# Side-chain swaps in a minibinder against a DUF7355 protein

The target is a DUF7355 domain-containing protein. Its binding site centres on an exposed strand, Phe85 to Ser91. On one side lie helical residues Arg15, Glu19 and Asp27 and a loop bearing Leu30 and Phe31; on the other, Ser64, Asn66, Phe68 and Asp73.

Target sequence: MGIHTEVSPGLSSFRKVAEVVVAQVADNYLFVPATAPTYAQIHADIVGALQILWKNLEFKVTPSFNSFSMSFDFRLDIDKDDPIFFSVIYSWDNSDF

The 87-residue binder pairs its second strand with the target's exposed strand and lays its first helix across the neighbouring sheet.

Starting binder: HYYVNVKPEINFKKDKNGKKRSILMIIDGPGNEKIREEIKRLIDIYFPRVMELFKRAEEGDEEAIEEIREILEEFTEALNEFVEELN

Predicted complex (target, then binder):
């Protein structure tokens, strides 16, 4: 299953691209044990995909994890004097449902 | 001045191994470590009930879906209140 989202480089588009990439990458790990190596691989896959999609953009993705969610804090240096910050949070159901 | 703008999106996903439920949220705001830590704390407080409701919501139970929306509104209000205290 490949990425189905078309990339548009507008400002609101950066948030939407990040949202889609996080969701698609995280979905590949839905049935994988939620361990530190798994979280590190998810982070690496997200950064790798965005490096291709945003190849001319300086950005940083800082991951953090808790019991129910992954948080990816984005810093985008679109304007050197006014970077854009946002977080994408992906929560999943790890229960027996 | 610090600010946040919370934009939650609820997704029900299906793949060949079964189906899983997820919530995707975008939180806009300037980089602030206290805000990031508060987001994590509030997720731990509010999201356990959301996860309990997911199966009913997936089956189309409108009461469960509405309760999830209400919980996400409470999460958003709590975060906005914390951010206002930073200002």
């Amino acid at each position: 299953m490949g990425i189905h989202t078309e990339v548009s480089p507008g400002l609101s588009s950066f948030r939407k691209v990040a949202e889609v990439v996080v969701a698609q990458v995280a979905d590949n790990y839905l049935f994988v044990p939620a361990t530190a190596p798994t979280y590190a691989q998810i982070h690496a896959d997200i950064v790798g995909a965005l490096q291709i999609l945003w190849k001319n953009l300086e950005f940083k993705v800082t991951p953090s994890f808790n019991s129910f969610s992954m948080s990816f804090d984005f810093r985008l240096d679109i304007d050197k004097d006014d970077p854009i910050f946002f977080s994408v949070i992906y929560s999943w159901d790890n229960s027996d449902f | 001045h610090y600010y946040v703008n919370v934009k939650p999106e609820i997704n029900f996903k299906k793949d060949k191994n079964g189906k899983k439920r997820s919530i995707l949220m975008i939180i806009d705001g300037p980089g602030n470590e206290k805000i990031r830590e508060e987001i994590k704390r509030l997720i731990d407080i509010y999201f356990p009930r959301v996860m309990e409701l997911f199966k009913r919501a997936e089956e189309g139970d409108e009461e469960a879906i509405e309760e999830i929306r209400e919980i996400l509104e409470e999460f958003t209000e709590a975060l906005n209140e914390f951010v206002e205290e930073l200002n």

Every structure and binding outcome here is a computed prediction, with nothing measured.

## p.Asp28Lys and p.Pro30Gly

Binder Asp28, ending the second strand, forms a salt bridge with target Arg15, while loop residue Pro30 grazes target Phe85. In the variant with lysine and glycine here, the predicted interaction is weakened. No reliable pose emerges; lysine plausibly repels Arg15, and glycine may loosen the loop. The starting design remains the current lead.

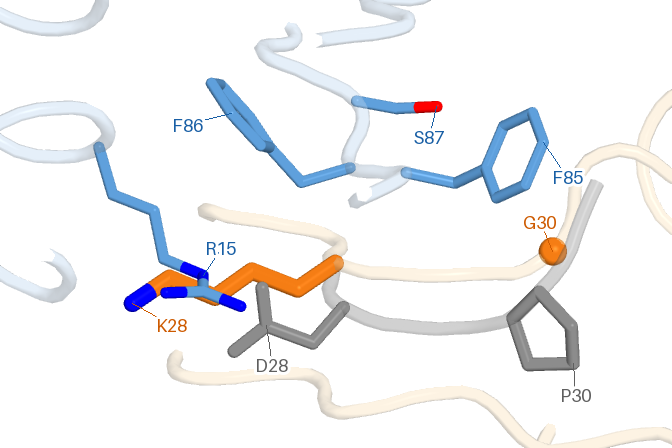
Swaps p.Asp28Lys and p.Pro30Gly on the earlier pose near target Arg15 and Phe85, with old side chains gray, new ones orange and target residues blue. These views use one predicted model apiece and draw its polar contacts as dashes; some don't hold up in repeat predictions, and the text doesn't count them.

## p.Gly31Asn and p.Phe54Ile

Binder loop residue Gly31 skims target Phe85, and helical Phe54 rests against target Asp93. With these swaps, the model suggests, the binder may well bind more avidly. Asn31 now lies against Phe85 and Ile54 keeps the Asp93 contact, while binder Lys20 and Pro30 gain target Trp92 and Phe86, respectively. Fuller loop packing may help, though neither swap is isolated. Both are carried forward.

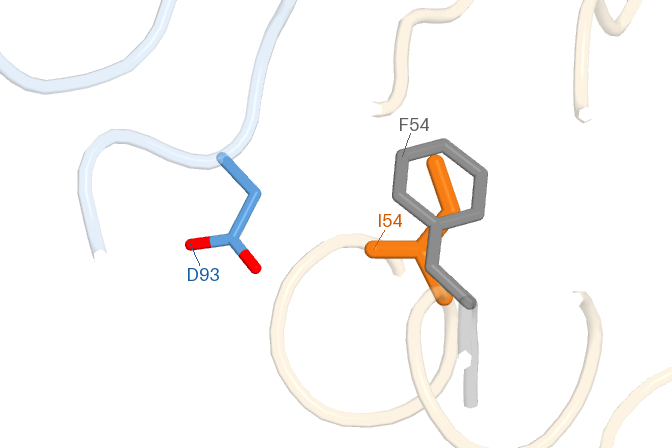
Swap p.Phe54Ile beside target Asp93.

## p.Met25Ile and p.Ile43Arg

Binder Met25, on the strand, and Ile43, on the helix, converge on target Ile89, with Met25 also hydrogen-bonding to its backbone. The predicted binding verdict for this pair: worsened. The model gives no dependable pose, but a charged arginine may sit poorly in this hydrophobic cluster.

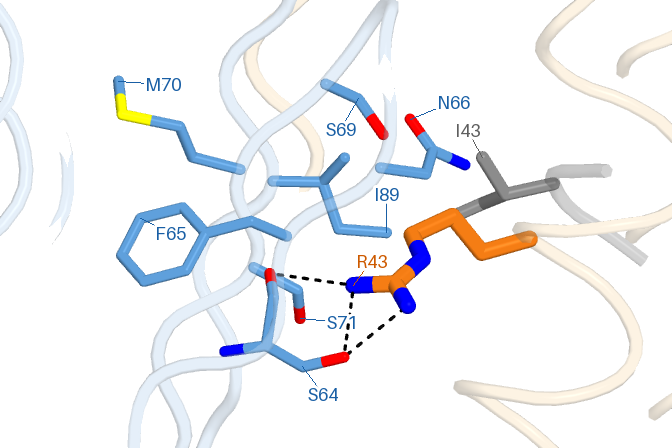
Swap p.Ile43Arg among target Ser64, Ser69 and Ile89.

## p.Pro30Tyr and p.Ile43Arg

In the current lead, Pro30 lies against target Phe85 and Phe86, and Ile43 against target Ile89. In this model, the swaps appear to leave the binder far worse at binding. Its placement is uncertain; two bulky replacements may disturb two compact nonpolar contacts at once.

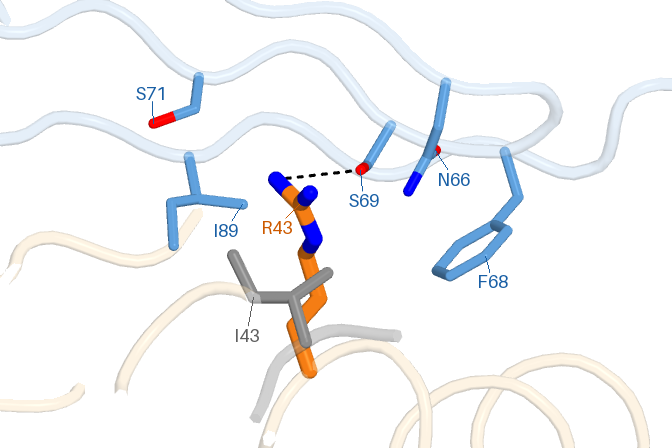
Swap p.Ile43Arg near target Asn66, Phe68 and Ile89.

## p.Met25Ile and p.Pro30Tyr

Binder Met25 pairs with target Ile89, and Pro30 meets target Phe85 and Phe86. As a result of these swaps, predicted affinity decreases sharply, with no trustworthy pose. Tyrosine lacks proline's backbone constraint, which could matter in this loop, although the isoleucine may contribute.

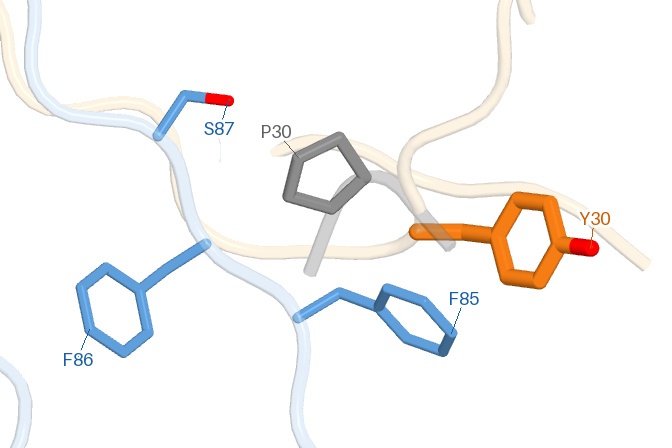
Swap p.Pro30Tyr beside target Phe85, Phe86 and Ser87.

## p.Leu24Val and p.Asp28Leu

On the binder's pairing strand, Leu24 nestles among target Glu19, Val88 and Tyr90, and Asp28 bridges to target Arg15. With these swaps, the binder is predicted to hold the target far less firmly. No pose is convincing. Valine probably has too little reach, and leucine cannot replace the acid's charge.

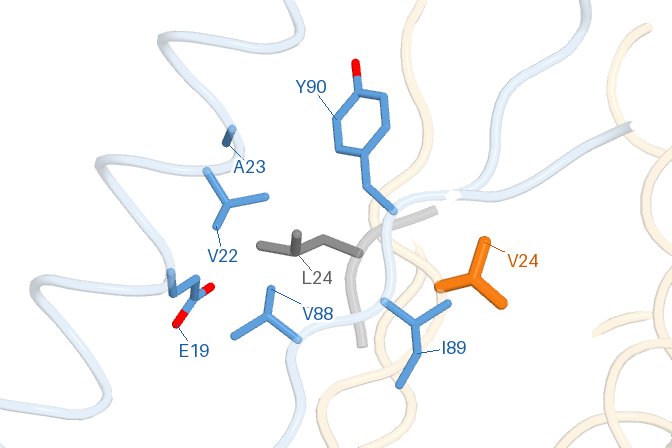
Swap p.Leu24Val on the earlier pose, near target Glu19, Val88 and Tyr90.

## p.Pro30Tyr and p.Met51Tyr

Binder Pro30 contacts target Phe85 and Phe86, while helical Met51 fits among target Phe68, Ser91, Trp92 and Asp93. In the double-tyrosine variant, the modelled interaction is weakened.

Tyr51 adds hydrogen bonds to Ser91 and the Trp92 backbone, but Tyr30 only brushes target Pro83 and Phe85. Binder Arg21 also loses its salt bridge to Asp93, and Lys20 and Ile26 lose packing. These losses seem to outweigh the new bonds.

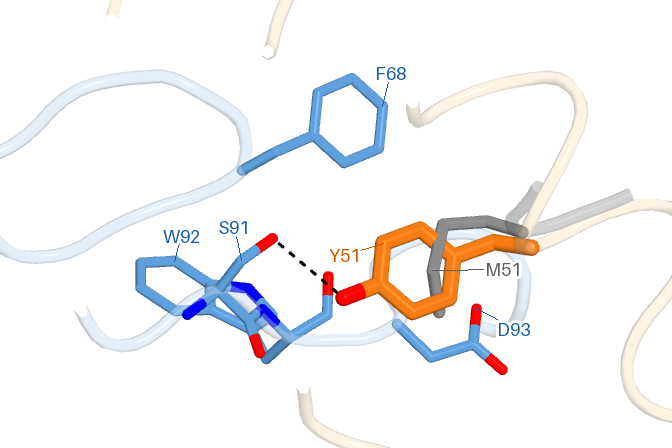
Swap p.Met51Tyr among target Phe68, Ser91 and Trp92, with the old binder laid onto the new pose.

## p.Lys19Arg and p.Ile27Val

Both positions are on the binder's pairing strand: Lys19 just reaches target Asp96, and Ile27 bonds to the backbone of target Ser87 while leaning on target Ile89. With these swaps, the binder may well bind much less avidly, according to the model. Valine may leave a packing gap, but without a settled pose, so large an effect from conservative changes is unexplained.

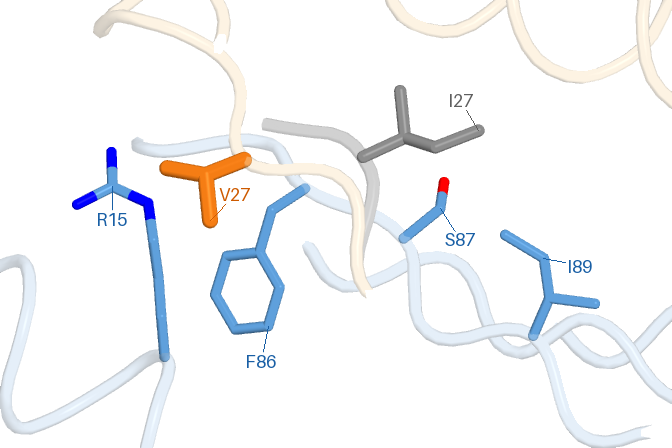
Swap p.Ile27Val near target Ser87 and Ile89.

## p.Asp28Arg and p.Pro30Leu

Binder Asp28 pairs with target Arg15, and Pro30 sits against target Phe85 and Phe86. The computed verdict on binding: greatly worsened. There is no credible pose to inspect, but arginine facing arginine suggests repulsion, perhaps compounded by a more flexible loop.

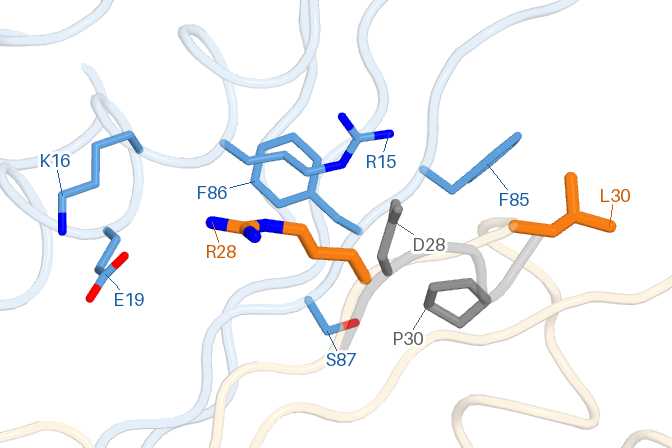
Swaps p.Asp28Arg and p.Pro30Leu on the earlier pose, near target Arg15, Phe85 and Phe86.

## p.Ile23Pro and p.Pro30Tyr

Binder Ile23 pairs backbone to backbone with target Ser91; beyond the strand's far end, Pro30 touches target Phe85 and Phe86. In this model, the swaps appear to leave the binder much worse at binding. The pose is unresolved. Proline has no amide hydrogen and fits strands poorly, so disrupted pairing is a likely contributor.

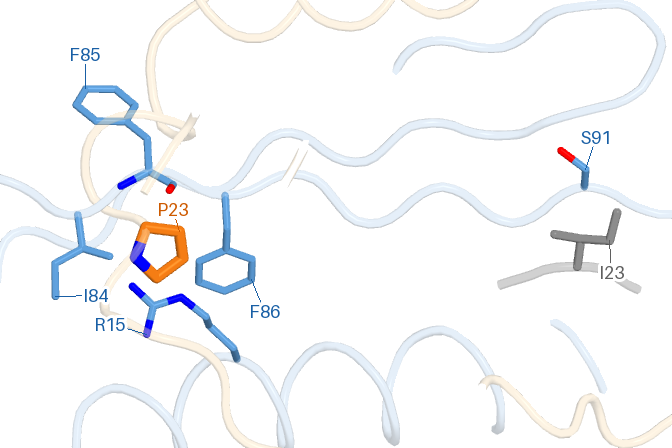
Swap p.Ile23Pro on the earlier pose, with target Ser91, Phe85 and Phe86.

## p.Arg21Tyr and p.Arg36Lys

Binder strand residue Arg21 bonds to the backbone of target Asp93 and forms salt bridges with it and target Asp96. Helical Arg36 rests on target Asp73. As a result of these swaps, predicted affinity increases greatly, and this design becomes the current lead.

Lys36 forms a salt bridge with Asp73, while Tyr21 merely grazes target Trp92. Binder Lys13 gains target Leu30 and the Asp27 backbone, and binder Asn17 gains target Phe31. Other contacts go, including the backbone bond from binder Gly29 to target Phe85. The binder may seat better overall, but the contacts do not explain the size of the gain.

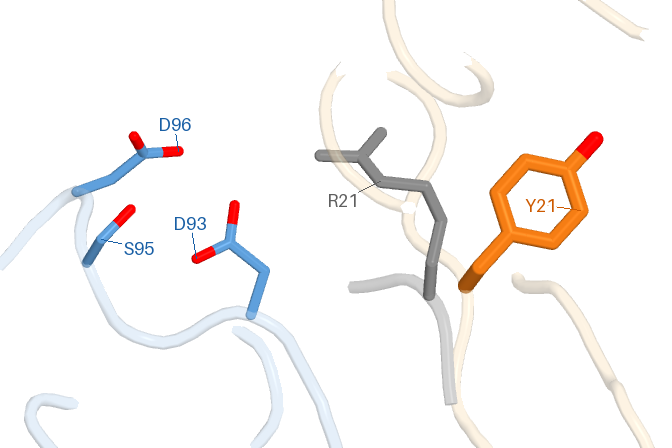
Swap p.Arg21Tyr near target Asp93, Ser95 and Asp96.

## p.Asp28Asn and p.Lys40Pro

Binder Asp28 still bridges to target Arg15, while helical Lys40 scarcely reaches target Ser64. With these swaps, the binder is expected to hold the target far less firmly, and no clear pose emerges. Asparagine keeps the acid's shape without its charge, and proline could kink the helix; either might suffice.

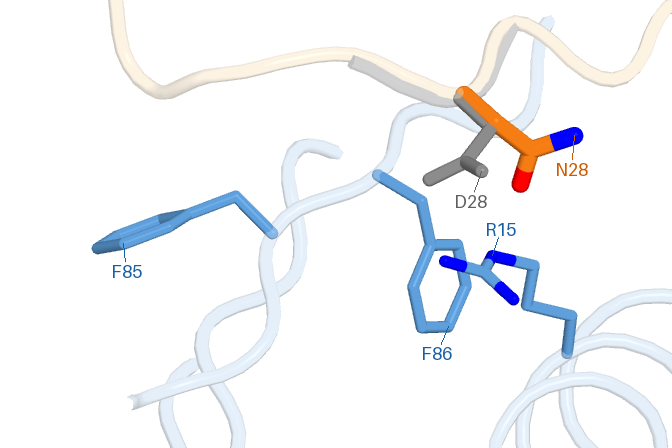
Swap p.Asp28Asn beside target Arg15.

## p.Met25Ile and p.Gly29Met

Binder Met25 meets target Ile89 through both backbone and side chain, and loop residue Gly29 lightly touches target Phe85. In this variant, the predicted interaction is strengthened, and both swaps join the current lead.

Ile25 keeps only the backbone bond, and Met29 brushes target Asp73 and Phe85 through Ser87. Binder Leu24 trades target Tyr90 for Ala23, while binder Lys36 and Lys55 lose salt bridges. Isoleucine's preference for strands may help, but it also appeared in two weaker designs, so the accompanying changes probably matter.

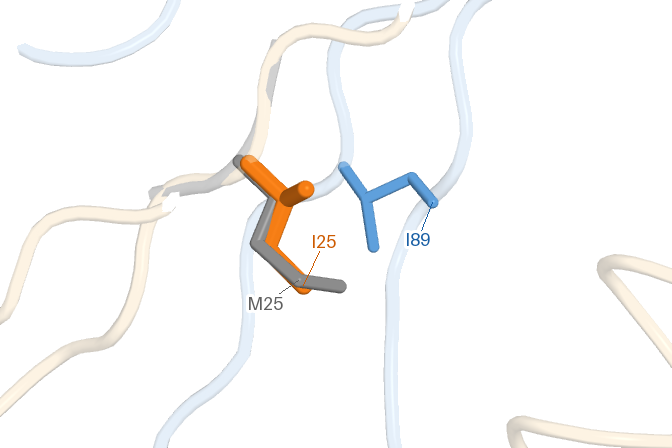
Swap p.Met25Ile beside target Ile89.

## p.Pro30Tyr and p.Ile43Arg, alongside Met29

Binder Pro30 now has no consistent target contact, while Ile43 still rests on target Ile89. With this pair, the modelled binder may well bind less avidly. Tyr30 finds no steady partner; Arg43 hydrogen-bonds to target Ser64 and Ser69 and lies against Ser71 and Ile89. Those bonds may not repay the cost of stripping water from its charge.

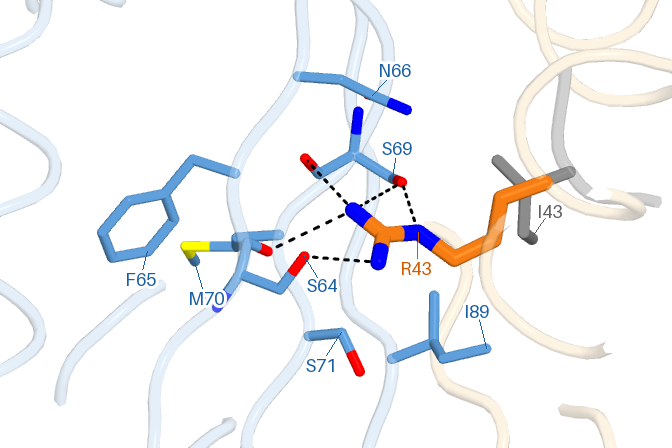
Swap p.Ile43Arg among target Ser64, Ser69, Ser71 and Ile89.

## p.Asp15Phe and p.Ser22His

Asp15, on the binder's first strand, touches target Phe31, and Ser22, on the second, hydrogen-bonds to target Tyr90. The predicted binding verdict: about steady. Phe15 and His22 keep those partners, but the hydrogen bond goes, and binder Asn17 and Lys20 leave Phe31. The larger rings seem simply to exchange one set of contacts for another. Neither swap is kept.

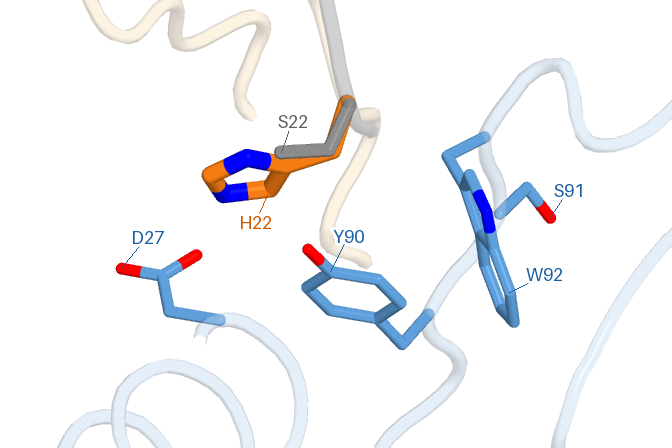
Swap p.Ser22His near target Asp27 and Tyr90.

## p.Tyr21Arg and p.Met51Tyr

Binder Tyr21 skims target Trp92, and Met51 lies against target Phe68. In this model, the swaps appear to leave the binder far worse at binding.

The pose shifts: the restored Arg21 meets target Leu30 and Phe97 rather than its former acidic partners, and Tyr51 again hydrogen-bonds to target Ser91 and Trp92. Binder Asn17 and Leu24 lose target Phe31 and Glu19, respectively. Accommodating the new side chains may pull the binder from a better seat.

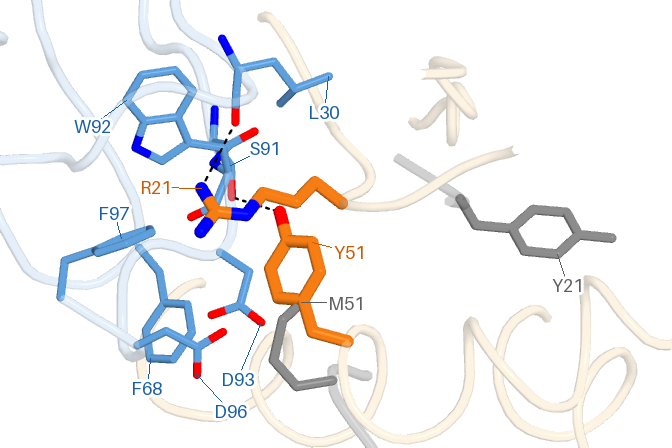
Swaps p.Met51Tyr and p.Tyr21Arg near target Leu30, Phe68 and Trp92, with the old binder laid onto the new pose.

## p.Ile25His and p.Asp28Trp

Binder Ile25 bonds to the backbone of target Ile89, and Asp28 pairs with target Arg15. As a result of these swaps, computed affinity decreases steeply, leaving no reliable pose. Tryptophan replaces charge with bulk, and polar histidine probably suits the surroundings of Ile89 poorly.

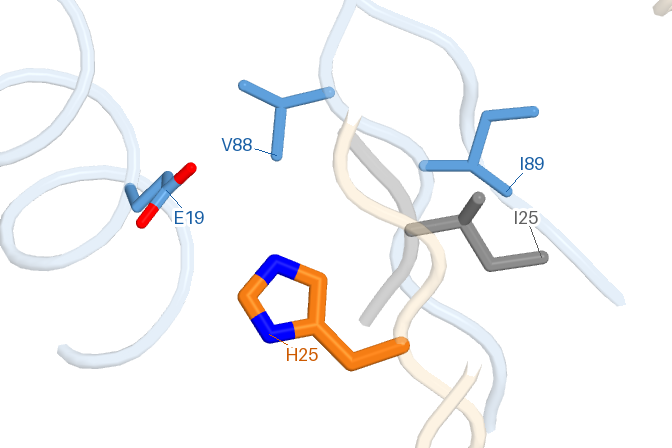
Swap p.Ile25His near target Val88 and Ile89.

## p.Ile23Pro and p.Ile43Arg

Binder Ile23 bonds to the backbone of target Ser91, and Ile43 covers target Ile89. With these swaps, the binder is predicted to hold the target much less firmly. Its position is uncertain, but strand pairing and helix packing plausibly suffer together.

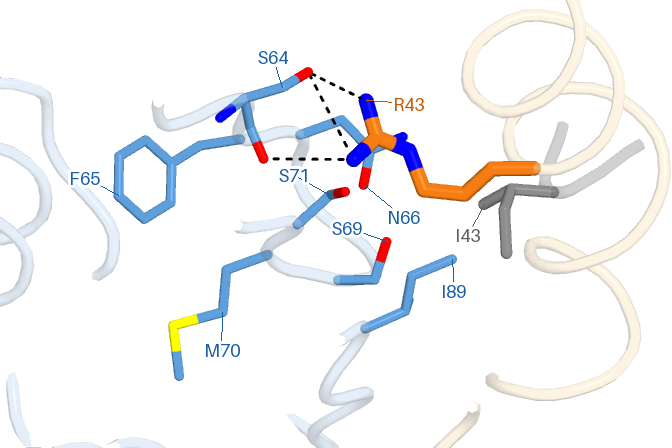
Swap p.Ile43Arg near target Ser64, Ser69 and Ile89.

## The resulting design and what the target favors

The best design carries p.Arg21Tyr, p.Met25Ile, p.Gly29Met, p.Gly31Asn, p.Arg36Lys and p.Phe54Ile. It is predicted to bind far better than the start, with a confidently modelled interface.

Final binder: HYYVNVKPEINFKKDKNGKKYSILIIIDMPNNEKIKEEIKRLIDIYFPRVMELIKRAEEGDEEAIEEIREILEEFTEALNEFVEELN

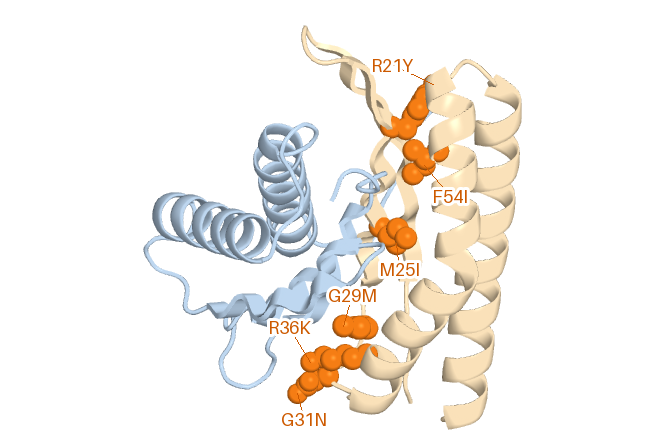
The final complex, with the target pale blue, the binder pale orange and side chains changed from the start as orange spheres.

The predictions favor an unbroken binder strand whose positions 23, 25 and 27, all isoleucine here, pair with the backbones of target Ser91, Ile89 and Ser87. Along it they favor a small hydroxyl at 22 for target Tyr90, leucine at 24 against target Val88, and an acid at 28 facing target Arg15. Every design replacing Asp28 fares worse, though each carries a second swap.

On the binder's helix, they favor nonpolar side chains: Ile43 over target Ile89, and Phe47, Pro48 and Met51 around target Phe68, with binder Asp44 hydrogen-bonding to target Asn66. At the edges, binder Asn31 meets target Phe85, and binder Lys13, Asp15, Asn17 and Lys20 cover the target's Leu30–Phe31 loop. The retained swaps are supported only as pairs, with Tyr21 and Lys36 giving the largest predicted gain.

The same predictions argue against proline within the pairing strand or helix, shorter side chains at 24 and 27, replacing Pro30, arginine at 43 and tyrosine at 51. Those last two can add hydrogen bonds in designs that still fare worse, so a new contact has to be weighed against what the rest of the interface gives up.